# A helical minibinder against a Bacteroidota Rrf2 family transcriptional regulator

Target sequence: MFSKTFGYALRAATHVAIHGKDGKKVGLQELSQSLDIPHHFLGKIMQDLVRHGILDSIKGPSGGFYANNATDGTPVLDILKITDGSLIFSQCALGIKRCNAANPCPLHNDFAVCRDGMLQALSEKTIGMLAAQVESGDAYLAR

Starting binder: DEELEEELELLKMNLDMFKLLYQSMLQSGKKSPKILKAAEKMKNYMEENVAEFEEEYRRRERERRERRRRRS

Structure prediction before any mutation:
């Protein structure tokens, strides 16, 4: 259903939305260690997020990643599009690689029924909403 | 066994994300009962699938520990 890359990107964006605001910046090493994400993988993810305008970055020893005016309002769906592209929801929720209309798993039809509702929810939920839920303890995005 | 652990972690991440979306759909109060029922069925099945993978992982870990003990 969702890729590893999406999970990492969402966790990283949410972390920066929490800790990389009000003049504070979050370094790549801090992100890698705090989130337990491989450094090389995280670097590429962060570049993609900056390229798409979701986060900003400053180079140098006092640099790092930080939230911009668009960060809090960014739909979770936008991150999913960056990481998973046109393959959004292409994988079965049960991990069955050949699940399709011709070879349905037990959830194939239920997934089809709720797919548009899930996409709508992803478009309505923002990074700012996730950050608030994580800070309040109402949501958990770890592995 | 490492492949099983990685697969379990991916399934758990997917379940956590789906639960978040499901709660969002419930709280909005604007989703059709058909969609909410399908989403609940998905959530329950994914929970059961994660539980089955966790039990298989623990079973394999117990067997590894038993094999180590028999070699000593």
């Amino acid at each position: 259903m969702f890729s590893k890359t999406f999970g990492y990107a969402l966790r990283a964006a949410t972390h920066v939305a929490i800790h990389g605001k009000d003049g504070k910046k979050v370094g790549l090493q801090e992100l890698s260690q705090s989130l337990d994400i491989p450094h090389h993988f995280l670097g590429k993810i962060m570049q993609d997020l900056v390229r798409h305008g979701i986060l900003d970055s400053i180079k140098g020893p006092s640099g790092g990643f930080y939230a911009n005016n668009a960060t809090d309002g960014t739909p979770v769906l936008d991150i999913l599009k960056i990481t998973d592209g046109s393959l959004i929801f292409s994988q079965c929720a049960l991990g069955i690689k050949r699940c399709n209309a011709a070879n349905p798993c037990p959830l194939h039809n239920d997934f089809a029924v709720c797919r548009d509702g899930m996409l709508q929810a992803l478009s309505e939920k923002t990074i700012g909403m996730l950050a608030a839920q994580v800070e309040s303890g109402d949501a958990y995005l770890a592995r | 066994d490492e492949e099983l652990e990685e697969e379990l972690e991916l399934l758990k991440m997917n379940l956590d994300m789906f639960k978040l979306l499901y709660q969002s759909m419930l709280q909005s109060g604007k989703k059709s009962p058909k969609i909410l029922k399908a989403a609940e069925k998905m959530k329950n099945y994914m929970e059961e699938n994660v539980a089955e993978f966790e039990e298989e992982y623990r079973r394999r870990e117990r067997e590894r520990r038993e094999r180590r003990r028999r070699r000593s």

The site on the regulator combined its N-terminus (Met1 to Gly7), the loop at Ala93 and Leu94, and a mostly helical stretch from Pro106 to Lys125. The binder's first helix lay along target Phe2, Met118 and Ala121, and its second along target Leu107, Asp110 and Cys114. Nothing was measured in the lab: all structures and outcomes here were computed. Mutation labels always refer to the binder, and the starting design served as the first lead.

## The two helices and the loop between them

For the L21D + K31H candidate, predicted affinity fell steeply relative to the current lead. Binder Leu21, in the first helix, had rested on target Met118, Ala121 and Leu122, while Lys31, in the loop, had hydrogen-bonded to target Gln120. No reliable pose emerged for the candidate. Burying a charge in that nonpolar patch was a likely cost, though the loop mutation may have contributed.

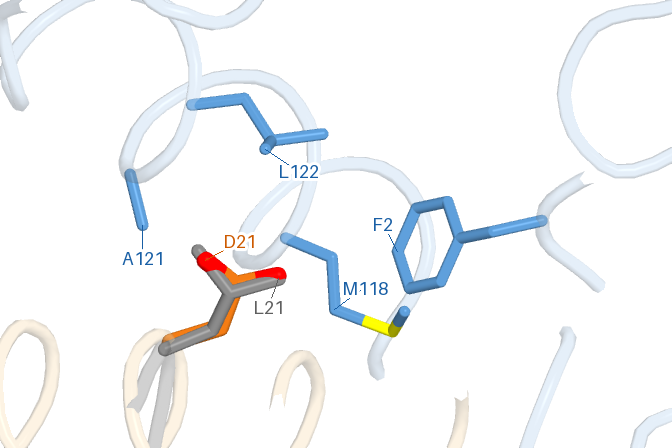
L21D laid onto the earlier design's pose, with the old side chain gray, the new one orange and target Phe2, Met118, Ala121 and Leu122 blue. These views use one predicted model apiece and draw its polar contacts as dashes; the text counts only contacts that most of the models share.

The A38N + M42Y change hurt predicted binding. In the second helix, Ala38 had sat against target Asp110 and Val113, and Met42 against target Leu107, Asp110 and Phe111. The new arrangement was uncertain, but a larger polar group and a rigid ring may have fitted poorly where a methyl and a flexible chain had been.

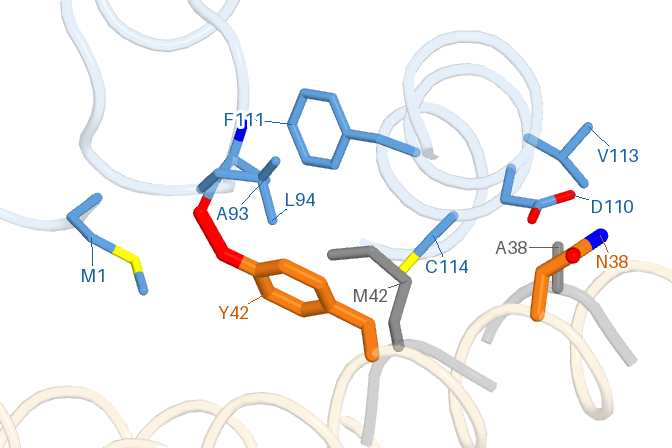
M42Y and A38N near target Leu94, Asp110, Phe111 and Val113.

The binder carrying N14R + A38N + Y45R was predicted to underperform the current lead by a wide margin. Its Asn14 had hydrogen-bonded to the backbone of target Phe2, and its Tyr45 had covered target Leu94, Pro106 and Leu107. Arginine seemed ill suited to either role, and position 38 was enlarged too. Without a dependable pose, the causes could not be separated.

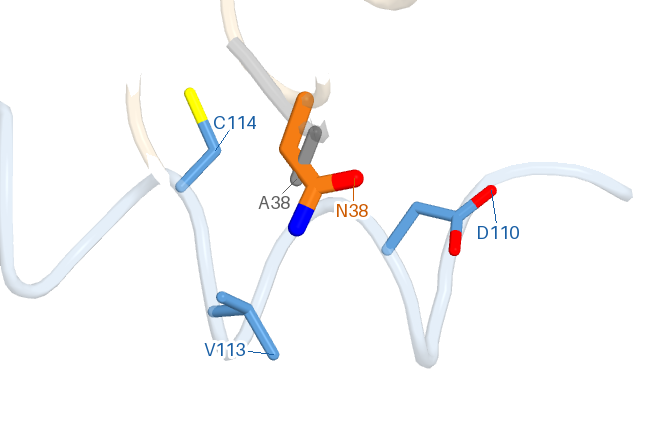
A38N beside target Asp110, Val113 and Cys114.

E6K + L21E was flagged for a possible large loss of affinity. Binder Glu6 had only grazed target Lys4, where a lysine would bring like charges together. The candidate could not be placed with confidence, but this second acid in place of binder Leu21 again suggested that the patch around target Leu122 favored a hydrophobic partner.

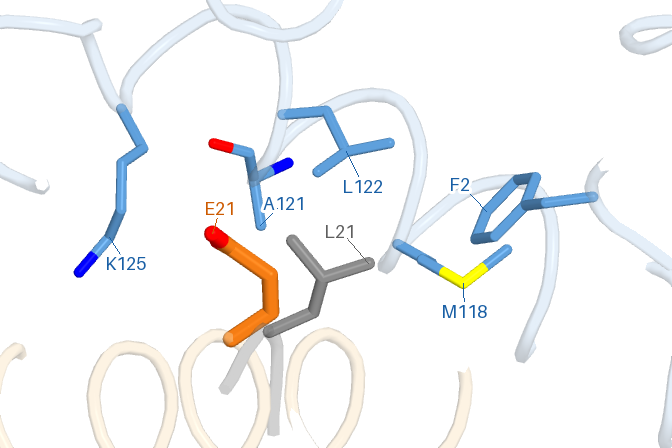
L21E among target Met118, Ala121, Leu122 and Lys125.

The computed call for D16N + S24H + K41R was that binding went up, and this became the current lead. Binder Ser24 had made no lasting contact, whereas His24 lay against target Ala121 and Glu124 and hydrogen-bonded to the latter. Arg41 preserved the lysine's salt bridge to target Asp110, and Asn16 only brushed target Tyr140 and Arg143. Elsewhere, binder Leu21 traded target Met118 for Phe2, and the binder's packing through Leu20 and Tyr45 thinned. The histidine was a plausible source of the gain, but it was not tested alone.

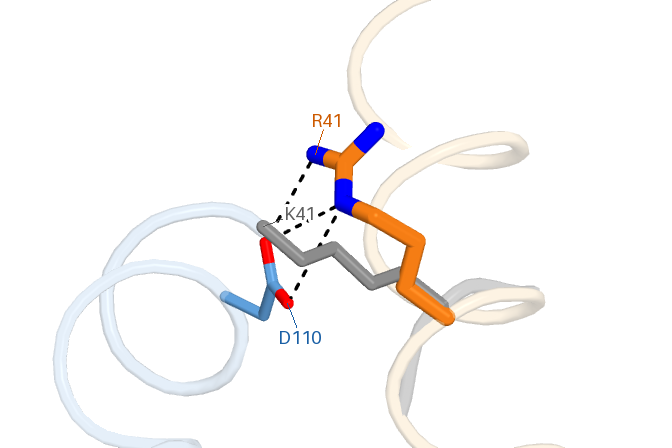
K41R beside target Asp110.

## The Leu94 loop and neighboring surfaces

With E3Q + L11G, predicted affinity fell. Binder position 3 stayed clear of the target with either residue, but Leu11 had leaned on target Leu94, and glycine left nothing to do so. The lost contact, along with glycine's tendency to loosen a helix, probably explained the drop.

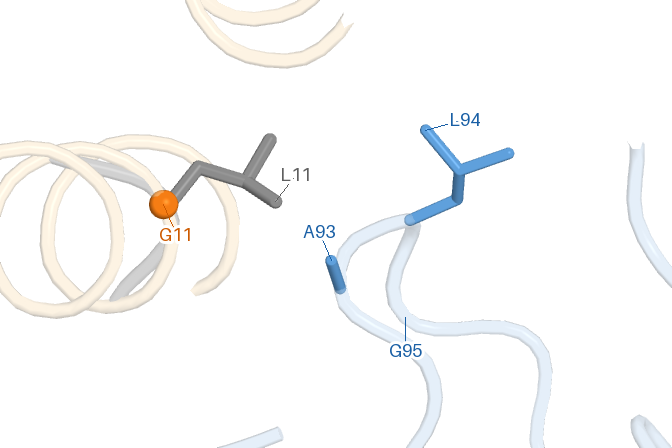
L11G beside target Ala93, Leu94 and Gly95.

The A38L + Y45F change was predicted to hurt binding badly, and its pose was unresolved. Binder Tyr45 had been resting on target Leu107, and phenylalanine retained the ring. The likelier problem was leucine crowding the space that binder Ala38 had occupied against target Asp110 and Val113.

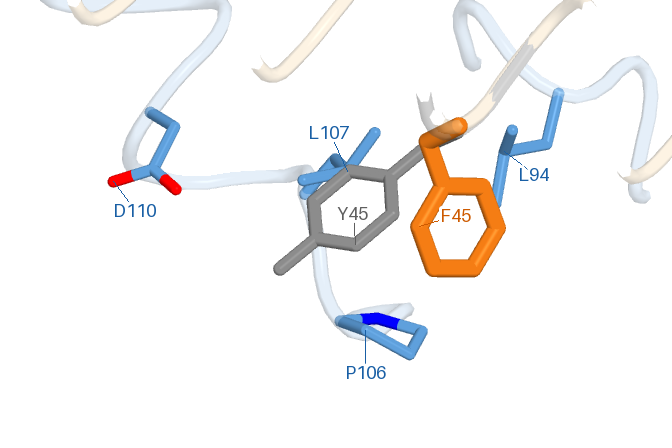
Y45F near target Leu94, Pro106, Leu107 and Asp110.

Carrying M17Y + M25W, the binder was expected to underperform the current lead severely. In its first helix, Met17 had fitted among target Phe2, Phe6 and Leu10, and Met25 had lain over target Gly117. No trustworthy pose was found; the large rings may have been unable to adapt to these surfaces as methionine did.

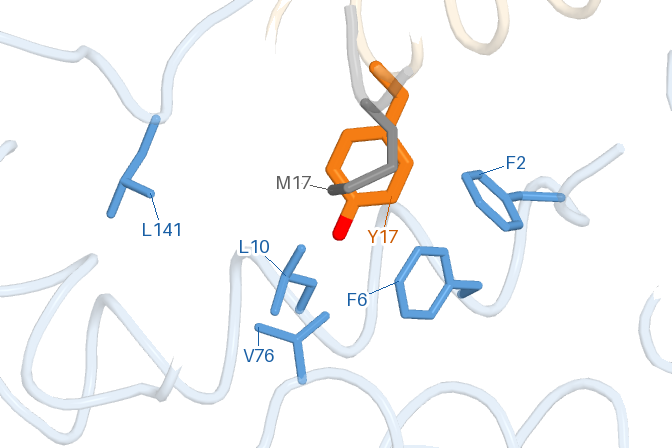
M17Y among target Phe2, Phe6, Leu10, Val76 and Leu141.

K34L + A39I drew a flag for a possible large affinity loss. Binder Leu34 kept only a faint touch on target Val113, where the lysine had packed. Ile39 pressed on target Cys114, which alanine had just grazed, and binder Tyr45 regained target Leu94. These contacts did not explain so large a drop.

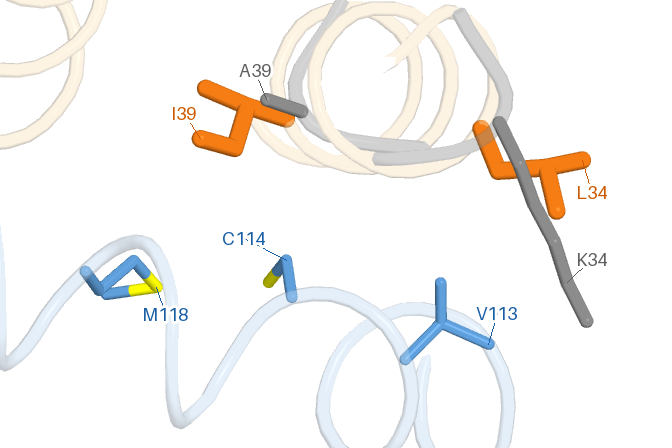
A39I and K34L near target Val113, Cys114 and Met118.

For L10M + A38F, the call was that predicted binding went sharply down. Binder Leu10 had packed on target Lys4, and methionine was a mild substitution. The pose was uncertain, but every enlargement of binder Ala38 had now accompanied a loss, suggesting little room beside target Asp110 and Val113.

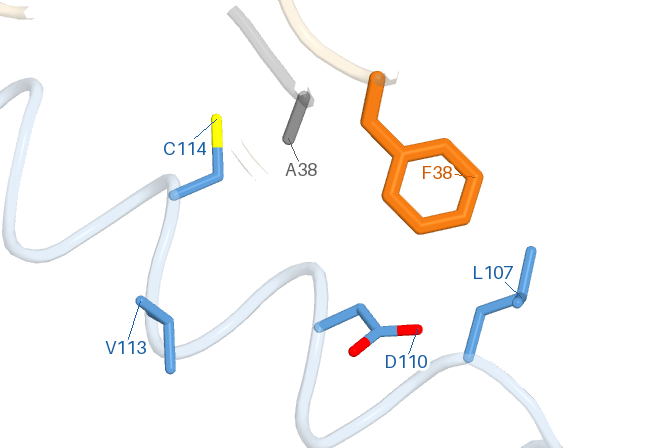
A38F near target Leu107, Asp110, Val113 and Cys114.

## The target's N-terminus and C-terminal tail

For M13F + F18M, predicted affinity rose, and the candidate became the current lead. Binder Phe13 kept the methionine's contacts with target Phe2 and Gly7 and added target Phe6 and Leu10. Binder Met18 met target Met1 and Met118, as the phenylalanine had. Binder Glu6 also formed a salt bridge with target Lys4, while binder Leu21 and Ala39 settled on target Met118 and Cys114, respectively. The wider ring contact, the flexibility at position 18, or both may have helped.

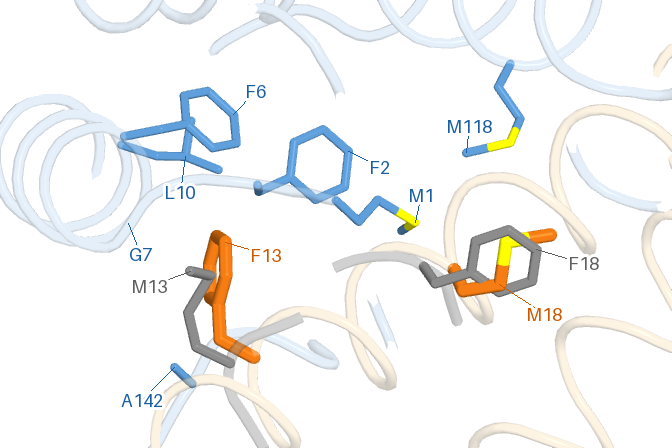
M13F and F18M near target Met1, Phe2, Phe6, Leu10 and Met118.

The E6D + F13M change was neutral for predicted binding and was not kept. Binder Asp6 maintained the salt bridge to target Lys4, while Met13 gave up target Phe6 and Leu10. The ring therefore appeared dispensable, hinting that Met18 mattered to the previous gain, although Asp6 could have masked a loss.

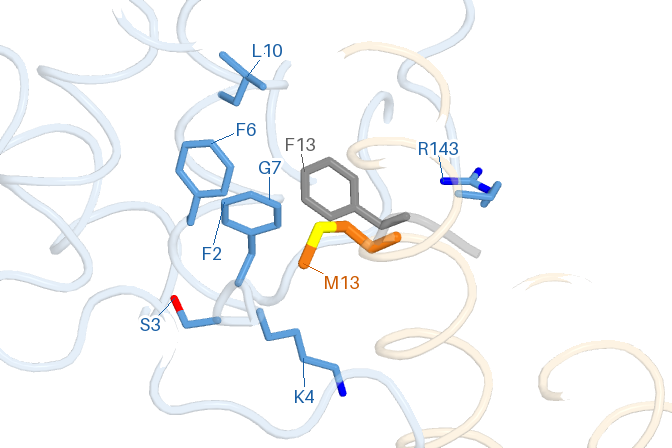
F13M near target Phe2, Phe6, Gly7 and Leu10.

The M17S + H24W binder was predicted to fall far short of the current lead. Its Ser17 reached only target Phe2, losing target Phe6 and Leu10. Its Trp24 lay on target Lys125, Leu130 and Leu141, abandoning target Ala121 and the hydrogen bond to Glu124. Binder Phe13 and Leu21 each lost a contact too. The new packing, including binder Leu20 on target Leu141, apparently could not compensate.

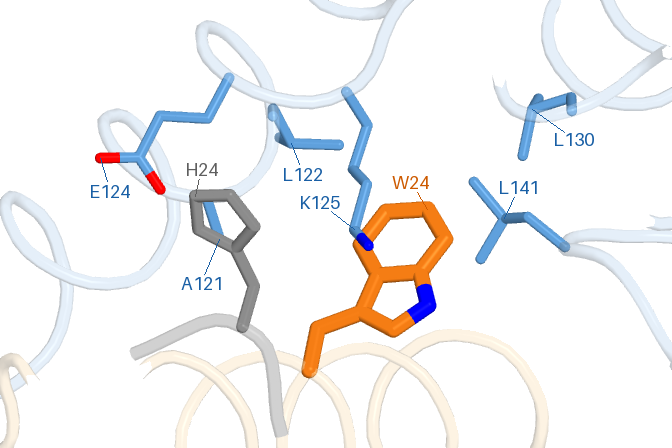
H24W near target Ala121, Glu124, Lys125, Leu130 and Leu141.

L10S + N16R was flagged as probably leaving affinity unchanged in the prediction, and the lead stayed. Binder Leu10 by now only skimmed the target, so serine had little to lose. Binder Arg16 replaced a hydrogen bond to the backbone of target Tyr140 with bonds to the backbone of target Ala142 and Arg143. This exchange may have offset the loss of binder Asn14's packing on target Phe2 and Met46's on target Met1.

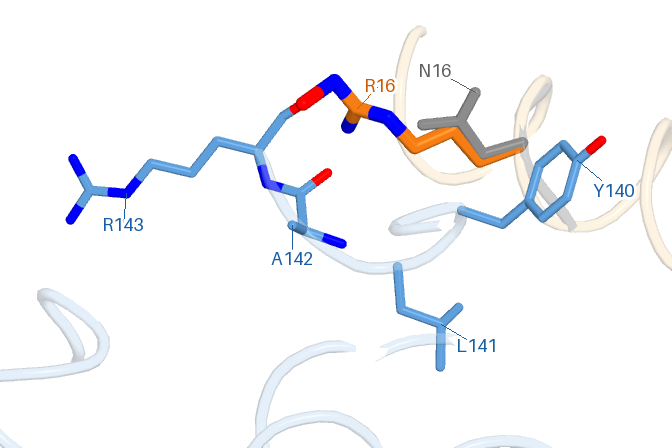
N16R beside target Tyr140, Leu141, Ala142 and Arg143.

The call on M18W + L20G was a steep fall in predicted binding. Binder Trp18 left target Met1 and packed on target Phe2, Phe111 and Met118, while binder Leu11 and Met46 lost contacts with the target's Ala93–Leu94 loop. The bulky ring may have displaced its neighbors. Binder Leu20 had made only light contacts, but glycine there could have weakened the helix.

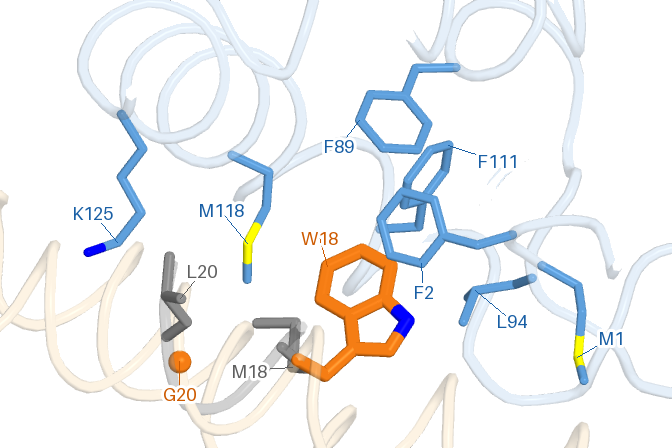
M18W and L20G near target Met1, Phe2, Phe111, Met118 and Lys125.

With F13Y + M18Q, predicted affinity fell a long way and no convincing pose remained. Both mutations put polar groups into hydrophobic surroundings: a hydroxyl near target Phe6 and Leu10, and an amide by target Met1 and Met118. Either may have shed water without finding a hydrogen-bond partner.

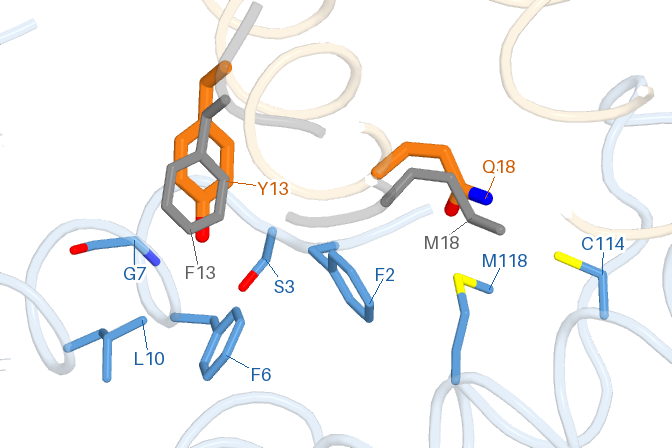
F13Y and M18Q near target Phe2, Phe6, Leu10 and Met118.

The N16E + K34L change was neutral for predicted binding and was not adopted. Binder Glu16 kept the hydrogen bond to target Tyr140's backbone and added packing there, while Leu34 again only grazed target Val113. Tolerance of K34L here pointed to A39I as the likelier cause of that earlier pair's loss, though the backgrounds differed.

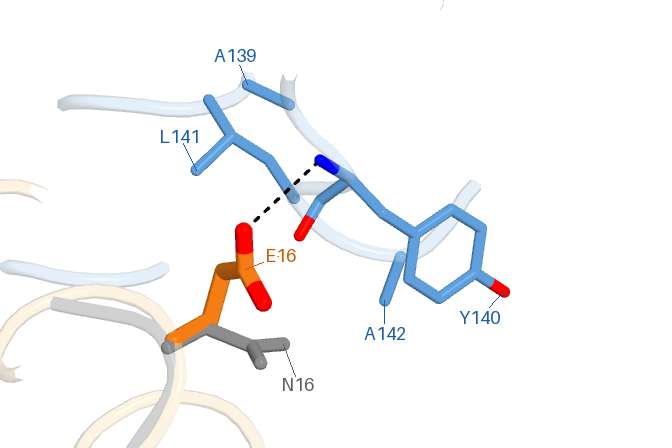
N16E beside target Ala139, Tyr140, Leu141 and Ala142.

## The rim of the interface

The binder with E7Y + R41L + M46V was predicted to underperform the current lead greatly. Its Tyr7 went beyond glutamate's light touch on target Gly95, hydrogen-bonding to the backbone of target Gly95 and Lys97 and packing on Ile96. However, Leu41 could not form the salt bridge to target Asp110, and the shorter Val46 exchanged target Met1, Ala93 and Leu107 for Leu94. With binder Leu11, Met18 and Leu21 also losing contacts, the losses seemed to outweigh the additions.

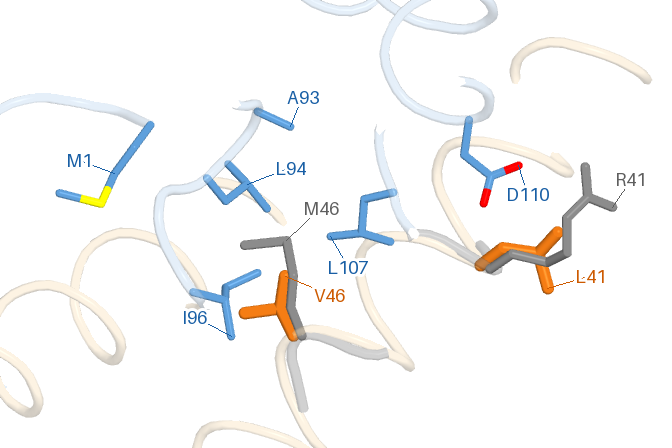
M46V and R41L near target Met1, Ala93, Leu94, Leu107 and Asp110.

L20I + N49H was flagged for a possible affinity gain and became the current lead. Binder Ile20 packed on target Lys125 and Ala139, where leucine had only skimmed the surface. Binder His49 stayed on target Leu94 but lost asparagine's backbone hydrogen bond, and a few contacts near the target's N-terminus shifted or disappeared. Closer packing at position 20 was a plausible explanation, though neither mutation was isolated.

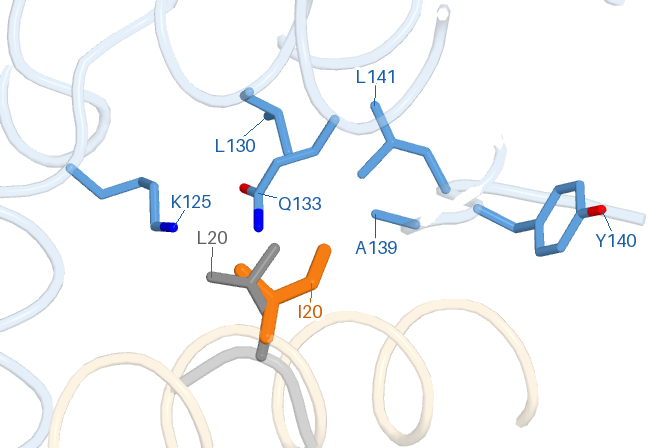
L20I near target Lys125, Leu130, Ala139 and Leu141.

## The whole interface

That candidate was the best overall, carrying M13F + D16N + F18M + L20I + S24H + K41R + N49H. It had a confidently modelled interface and was predicted to bind far better than the start.

Final binder: DEELEEELELLKFNLNMMKILYQHMLQSGKKSPKILKAAERMKNYMEEHVAEFEEEYRRRERERRERRRRRS

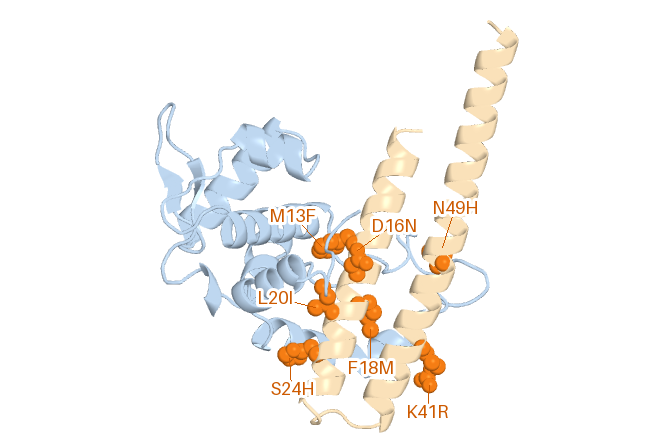
The final complex, with the target pale blue, the binder pale orange and the side chains that differ from the start as orange spheres.

Since mutations always came in groups, preferences at single positions remained inferences. The predictions favored a hydrophobic face on the binder's first helix: Leu11 on target Leu94, phenylalanine or methionine at 13 and Met17 by target Phe2, Met18 by target Met1 and Met118, and Leu21 by target Leu122. On the second helix, they favored Met42, Tyr45 and Met46 around target Leu107, with small alanines at 38 and 39.

At the edges, they favored binder Ile20 against target Lys125, His24 bonding to target Glu124, and a positive residue at 41 facing target Asp110. Binder Asn14 retained its bond to the target's backbone, while positions 10, 16 and 34 allowed some variety. The predictions argued against acids at binder position 21, a polar group or tryptophan at 18, serine or tyrosine at 17, added bulk at 38, and glycine within the first helix.